# Shaping a minibinder for a plant OTU ubiquitin thioesterase

A tryptophan on a surface loop is the landmark of this site on an OTU ubiquitin thioesterase from Caryophyllales. The starting design, a 94-residue minibinder, cradles it between two helices, and the first helix also lies across neighboring target strands rich in tyrosine.

Target sequence: MPDFNTTQLQIIRIPGDGSCLFRAVVHGSCIIQGKPSPSKSFQKRLADELRDKVVDELIKRRKDAEWYLEDEFDRYICQMRQCHVWGGEPELLMASHVLKMSITVYMIDKKSSNLKIIAEYGQEYGRQNPICVLYHGYGHYDALKCK

Starting binder sequence: NPASEEDFEGGRLYLLYLVAQIYMRLPSPEIIERYKAAARKLLAKAKKYPKKVALILEKALEMVKEAGDDEAGQRKTVDYLTEMADSDIALLPQ

All structures and outcomes here are computed, not measured. Each candidate carries mutations in the binder and is compared with the parent sequence, the best design up to that point.

## 1. E6F+Y23Q

E6F+Y23Q is predicted to be very harmful to binding. Binder E6, in a loop, has no stable contact to lose, but Y23 on helix 1 rests against target W67 and hydrogen-bonds to target D64. Glutamine may be a poor substitute for that ring, although the candidate cannot be placed reliably and neither mutation is tested alone.

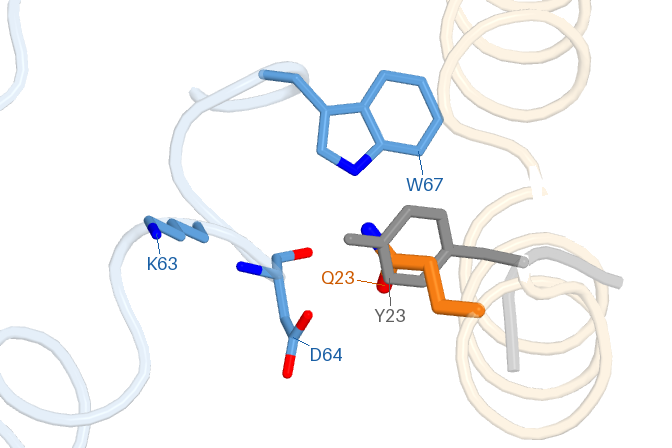
Y23Q, overlaid on the parent's pose near target K63, D64 and W67, with the old side chain gray, the new one orange and target residues blue. Each close-up shows one of several predicted models, with close polar atoms joined by dashes; only those that persist from model to model count as bonds in the text.

## 2. Y17E+Q21T

For Y17E+Q21T, the computed result is much weaker binding. On helix 1, Y17 covers target A119, E120 and Y121, while Q21 only grazes E120. No dependable pose emerges. Replacing an aromatic ring with an acid beside target glutamates is a plausible cause, though Q21T may contribute.

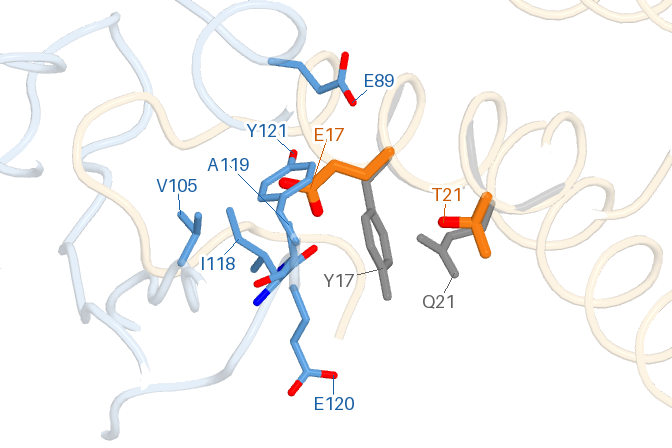
Y17E+Q21T, overlaid on the parent's pose near target E89, A119, E120 and Y121.

## 3. G10E+Y35L

G10E+Y35L is modelled as strongly unfavorable for binding. Binder G10 lies in a loop just within reach of target M107 and Y135, where glutamate might not fit. Y35, on helix 2, leans on target W67. With no reliable pose, crowding at one position cannot be distinguished from lost aromatic contact at the other.

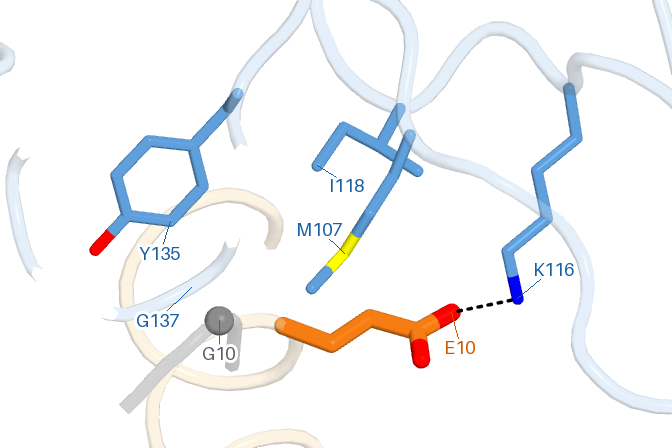
G10E near target M107, I118 and Y135.

## 4. L16Y+Y35W

The L16Y+Y35W mutant looks like a large step backward in the prediction. Binder L16 fits against target Y68 and E89, and Y35 against target W67. Both replacements are bulkier and may overfill their spaces, but the model finds no convincing arrangement in which to check this.

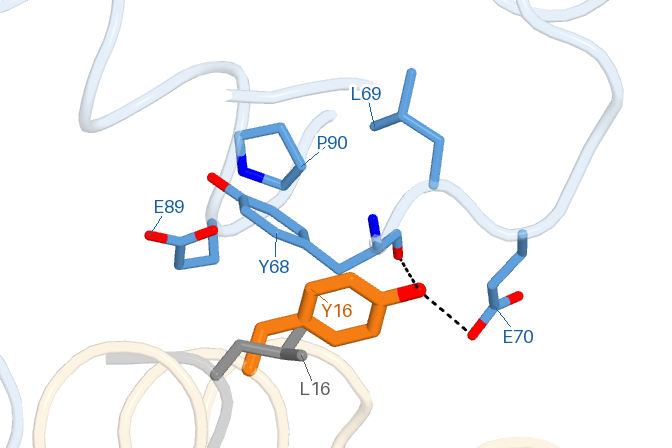
L16Y near target Y68, E70 and E89.

## 5. Y14N

It seems that Y14N, placed in the parent sequence, is unfavorable to predicted binding. The ring of Y14, on helix 1, meets target I118. Small, polar asparagine would probably cover this hydrophobic side chain poorly, though its placement is uncertain.

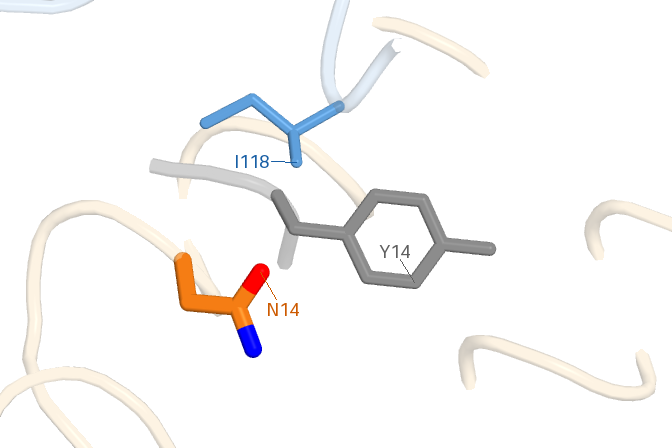
Y14N beside target I118.

## 6. R40E

R40E is classified as reducing predicted affinity. From helix 2, R40 lies against target W67 and hydrogen-bonds to its backbone. The mutant's pose is unresolved, but glutamate is shorter and cannot donate a hydrogen bond, which could explain the decline.

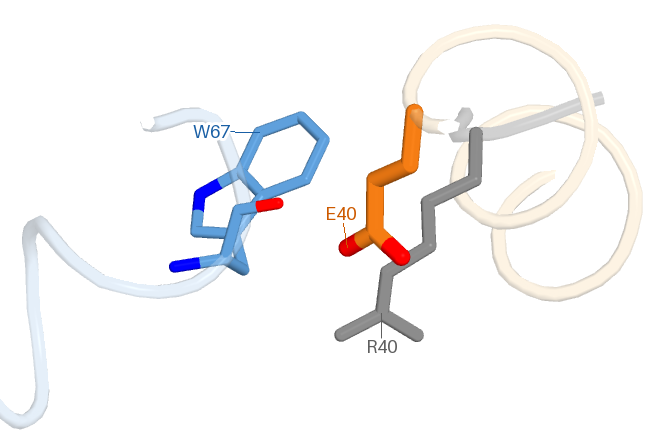
R40E beside target W67.

## 7. L13Q

L13Q is predicted to be highly beneficial to binding. On helix 1, leucine contacts target I118, Y135 and Y141. Glutamine keeps Y135, reaches target G88 and hydrogen-bonds to the backbone of target E89. The inference is that this pocket rewards a polar tip able to satisfy a backbone group.

Nearby, the binder's G10 backbone gains a hydrogen bond to Y135, Y14 reaches target M107 and Y17 meets E89, while Y23 loses its bond to target D64. This candidate becomes the parent sequence.

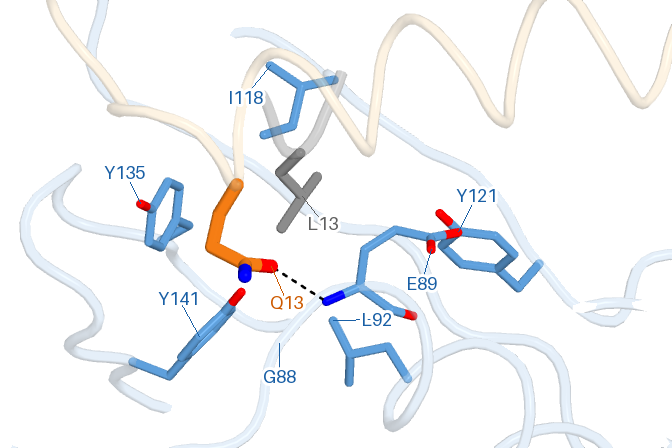
L13Q among target G88, E89, I118, Y135 and Y141.

## 8. R12V

The calculation for R12V gives much weaker binding. R12, on helix 1, forms a salt bridge with E70 in a target loop. Valine has neither the reach nor the charge for this pairing, a likely reason that the candidate has no trustworthy pose.

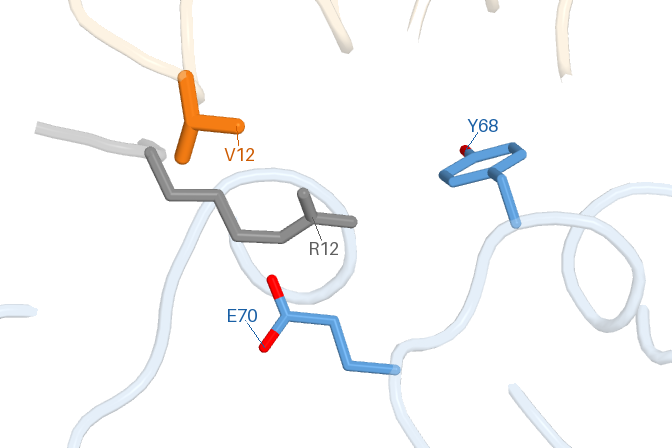
R12V near target Y68 and E70.

## 9. Y17L

Y17L is expected to be unfavorable for binding. In this parent, Y17 fills a largely hydrophobic pocket and hydrogen-bonds to target Y141. Leucine retains target E89, I118, A119 and Y121 but gives up L92, V105 and the hydrogen bond. A new contact between binder Q21 and target E120 apparently does not compensate.

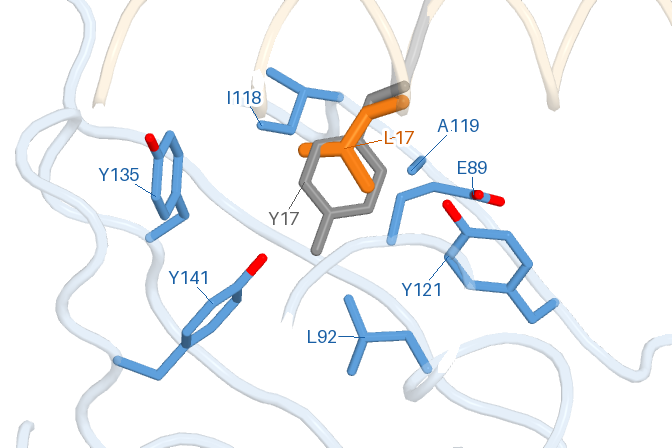
Y17L among target E89, L92, I118, Y121 and Y141.

## 10. Y17L+A20R

The Y17L+A20R mutant looks about even with its parent in the prediction. Leucine makes the same reduced contacts as before. One helical turn away, A20 merely touches target E89, whereas arginine forms a salt bridge with it, hydrogen-bonds to target Y68 and the D64 backbone, and lies along target L93 and Y121. This network appears to offset the cost of Y17L, but the parent is retained.

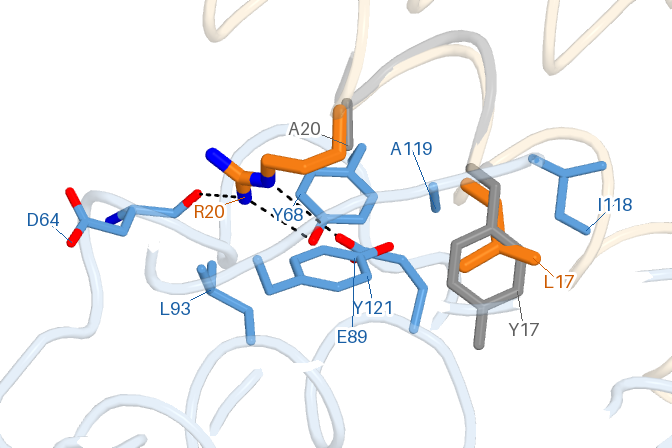
Y17L+A20R near target D64, Y68, E89 and Y121.

## 11. A20R

Placed alone in the parent sequence, A20R seems unfavorable to predicted binding. Arginine still pairs with target E89 but lacks the hydrogen bonds to target D64 and Y68. The binder shifts, separating its Y17 from E89 and its Y14 from target M107. Candidates 9 to 11 together suggest that R20 needs the room left by a smaller residue at position 17.

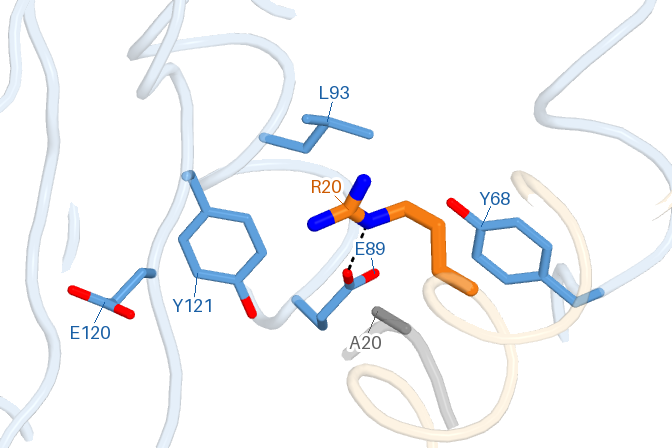
A20R near target Y68, E89, L93 and Y121.

## 12. Q13E+M24Q

Q13E+M24Q is classified as enhancing predicted affinity. E13 preserves glutamine's contacts with target G88, Y135 and the E89 backbone. Farther along helix 1, position 24 trades methionine's contact with target Y121 for a hydrogen bond to the target E120 backbone, and binder A20 now meets Y121. The new bond may help, but the two contributions cannot be separated. Both mutations enter the parent sequence.

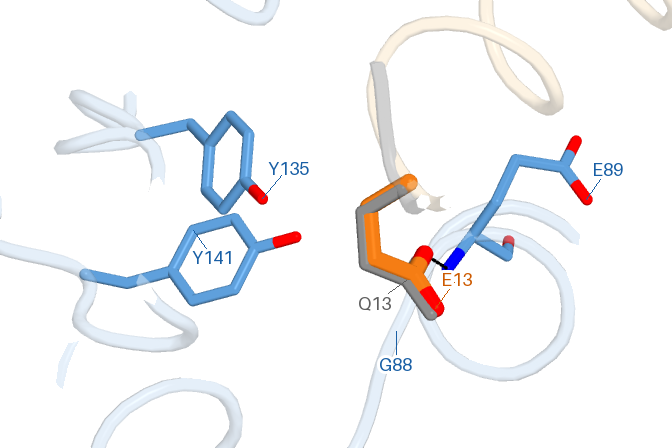
Q13E near target G88, E89, Y135 and Y141.

## 13. Y17M+Q24L

Y17M+Q24L is predicted to be inconsequential for binding. Flexible methionine occupies much of the tyrosine's pocket, touching target V105, I118, Y135 and Y141 without a hydrogen bond. L24 exchanges the bond to the target E120 backbone for contact with target L93, and binder Y23 regains target D64. Gains and losses seem to balance, and the parent stands.

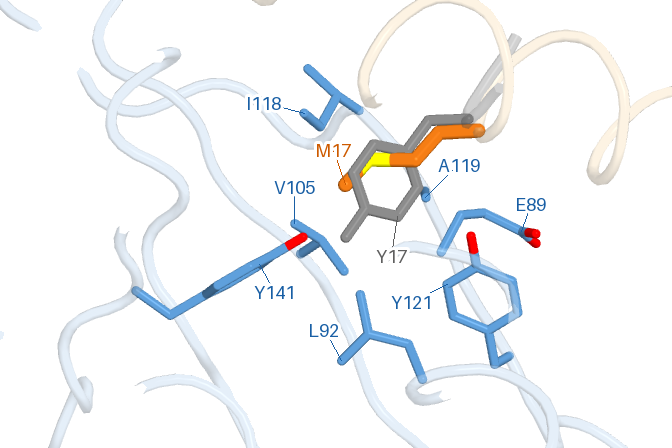
Y17M among target V105, I118, A119 and Y141.

## 14. K36I+L43I

For K36I+L43I, computed binding is weaker. Both mutations lie on helix 2, where position 36 still contacts target W67 and position 43 still only brushes target Y68. These contacts do not explain the decline. The effect may be indirect, since binder E9 loses a salt bridge to target K110 and binder R12 a hydrogen bond to the Y68 backbone.

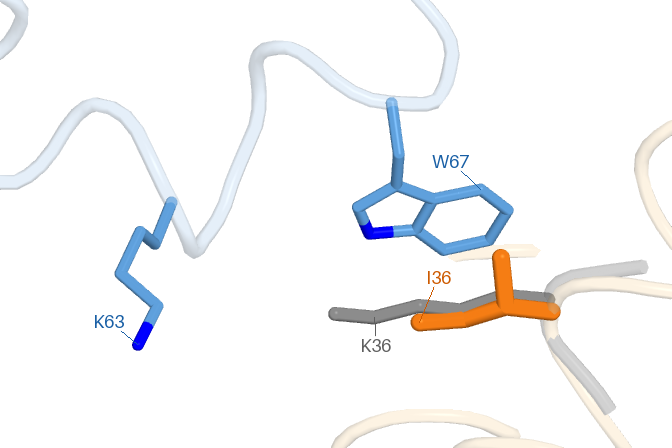
K36I near target K63 and W67.

## 15. R12W+K36M

R12W+K36M is modelled as very unfavorable for binding, with no credible pose. Tryptophan cannot reproduce the salt bridge from R12 to target E70, while K36M alters a neighbor of target W67. Candidate 8 makes loss of the arginine the likelier cause, without clearing K36M.

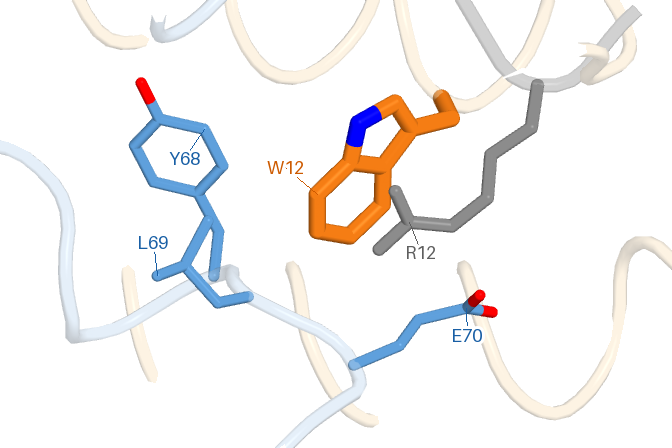
R12W, overlaid on the parent's pose near target Y68, L69 and E70.

## 16. E13L

In the prediction, the E13L mutant looks like a major setback. The restored leucine returns to target I118, Y135 and Y141 and cannot hydrogen-bond to the target E89 backbone. The binder shifts, G10 loses its bond to Y135, and Y17 leaves E89 and target L92. This reversal of candidate 7 supports the idea that a polar residue here sets the position of the helix.

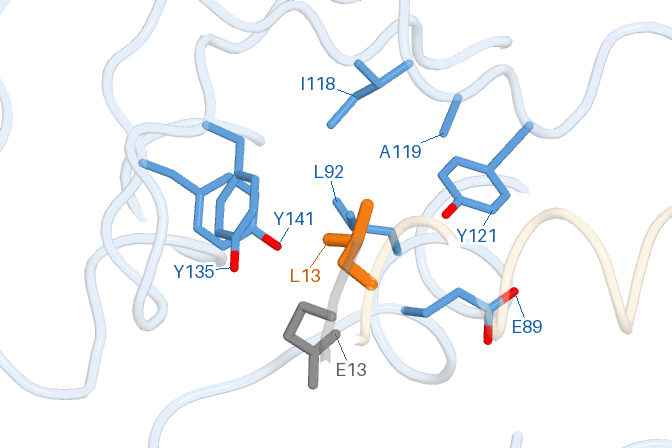
E13L among target E89, I118, Y135 and Y141.

## 17. Y14Q+L16A

In the parent sequence, Y14Q+L16A seems strongly unfavorable to predicted binding. Q14 lets go of target I118 and only skims target M107, K116 and Y135. A16 keeps target E89 but falls short of target Y68. Binder R12 and Q24 also lose their hydrogen bonds to the target backbone. Stripping hydrophobic bulk probably loosens helix 1, though each mutation's share is unknown.

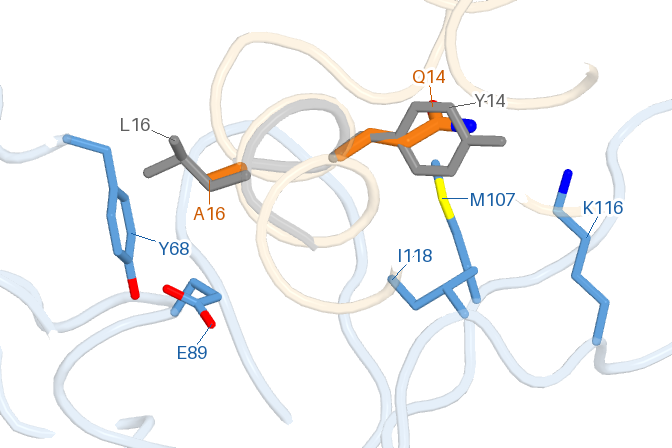
Y14Q+L16A near target Y68, E89, M107 and I118.

## 18. Y17L+A20R

Y17L+A20R, now combined with E13 and Q24, is classified as enhancing predicted affinity. L17 gives up the hydrogen bond to target Y141 but holds target E89, V105, A119 and Y121. R20 again links target E89, Y68 and the D64 backbone. Binder E9 gains a backbone-to-backbone hydrogen bond with target Y138, and E13 settles against E89.

The same pair is neutral in candidate 10, so its value appears to depend on the residues at 13, 24 or both. Both mutations are kept.

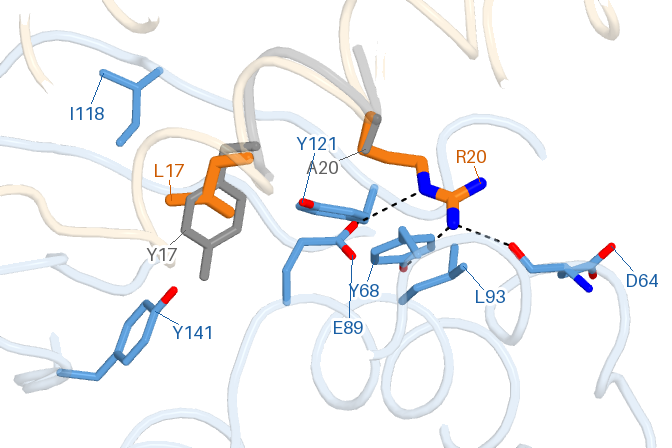
Y17L+A20R among target D64, Y68, E89, Y121 and Y141.

## What the target asks of a binder

Candidate 18 is the best design overall. It differs from the start by L13E+Y17L+A20R+M24Q and is predicted to bind far better, with a confidently modelled interface.

Final binder sequence: NPASEEDFEGGREYLLLLVRQIYQRLPSPEIIERYKAAARKLLAKAKKYPKKVALILEKALEMVKEAGDDEAGQRKTVDYLTEMADSDIALLPQ

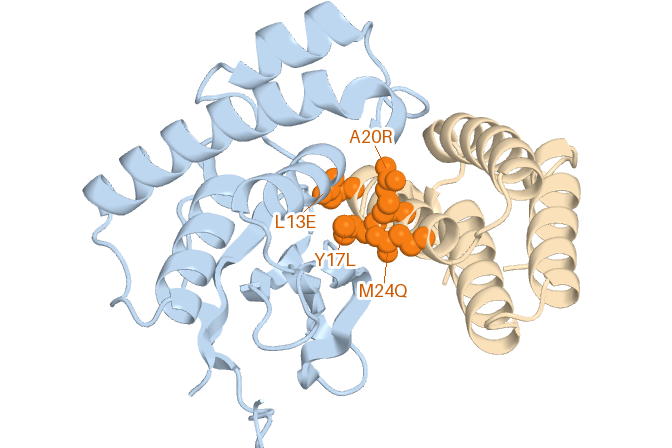
The final complex, with the target pale blue, the binder pale orange and side chains that differ from the start as orange spheres.

The predictions favor an interface carried by helix 1, with polar groups directed at the region around target E89. Binder position 13 does better with glutamine or glutamate than with leucine, and the final E13 hydrogen-bonds to both the E89 backbone and target Y141. Arginine at 20 suits E89 when paired with leucine at 17, although each mutation is unfavorable alone. Glutamine at 24 accompanies a gain but is never tested by itself.

Around this center, the predictions favor arginine at binder position 12 for target E70, an aromatic ring at 14 for target M107 and I118, and a hydrophobic residue at 17 for target V105 and Y121. On evidence from paired mutations, G10 and L16 are also best retained. Target W67 is enclosed by binder V19, Y23, K36, A39 and R40, and no candidate that alters this enclosure improves on its parent.

The changes to avoid, by these predictions, are removing the arginine at binder position 12, putting leucine at 13, placing a small polar residue at 14, reversing the charge at 40, and adding R20 while tyrosine remains at 17.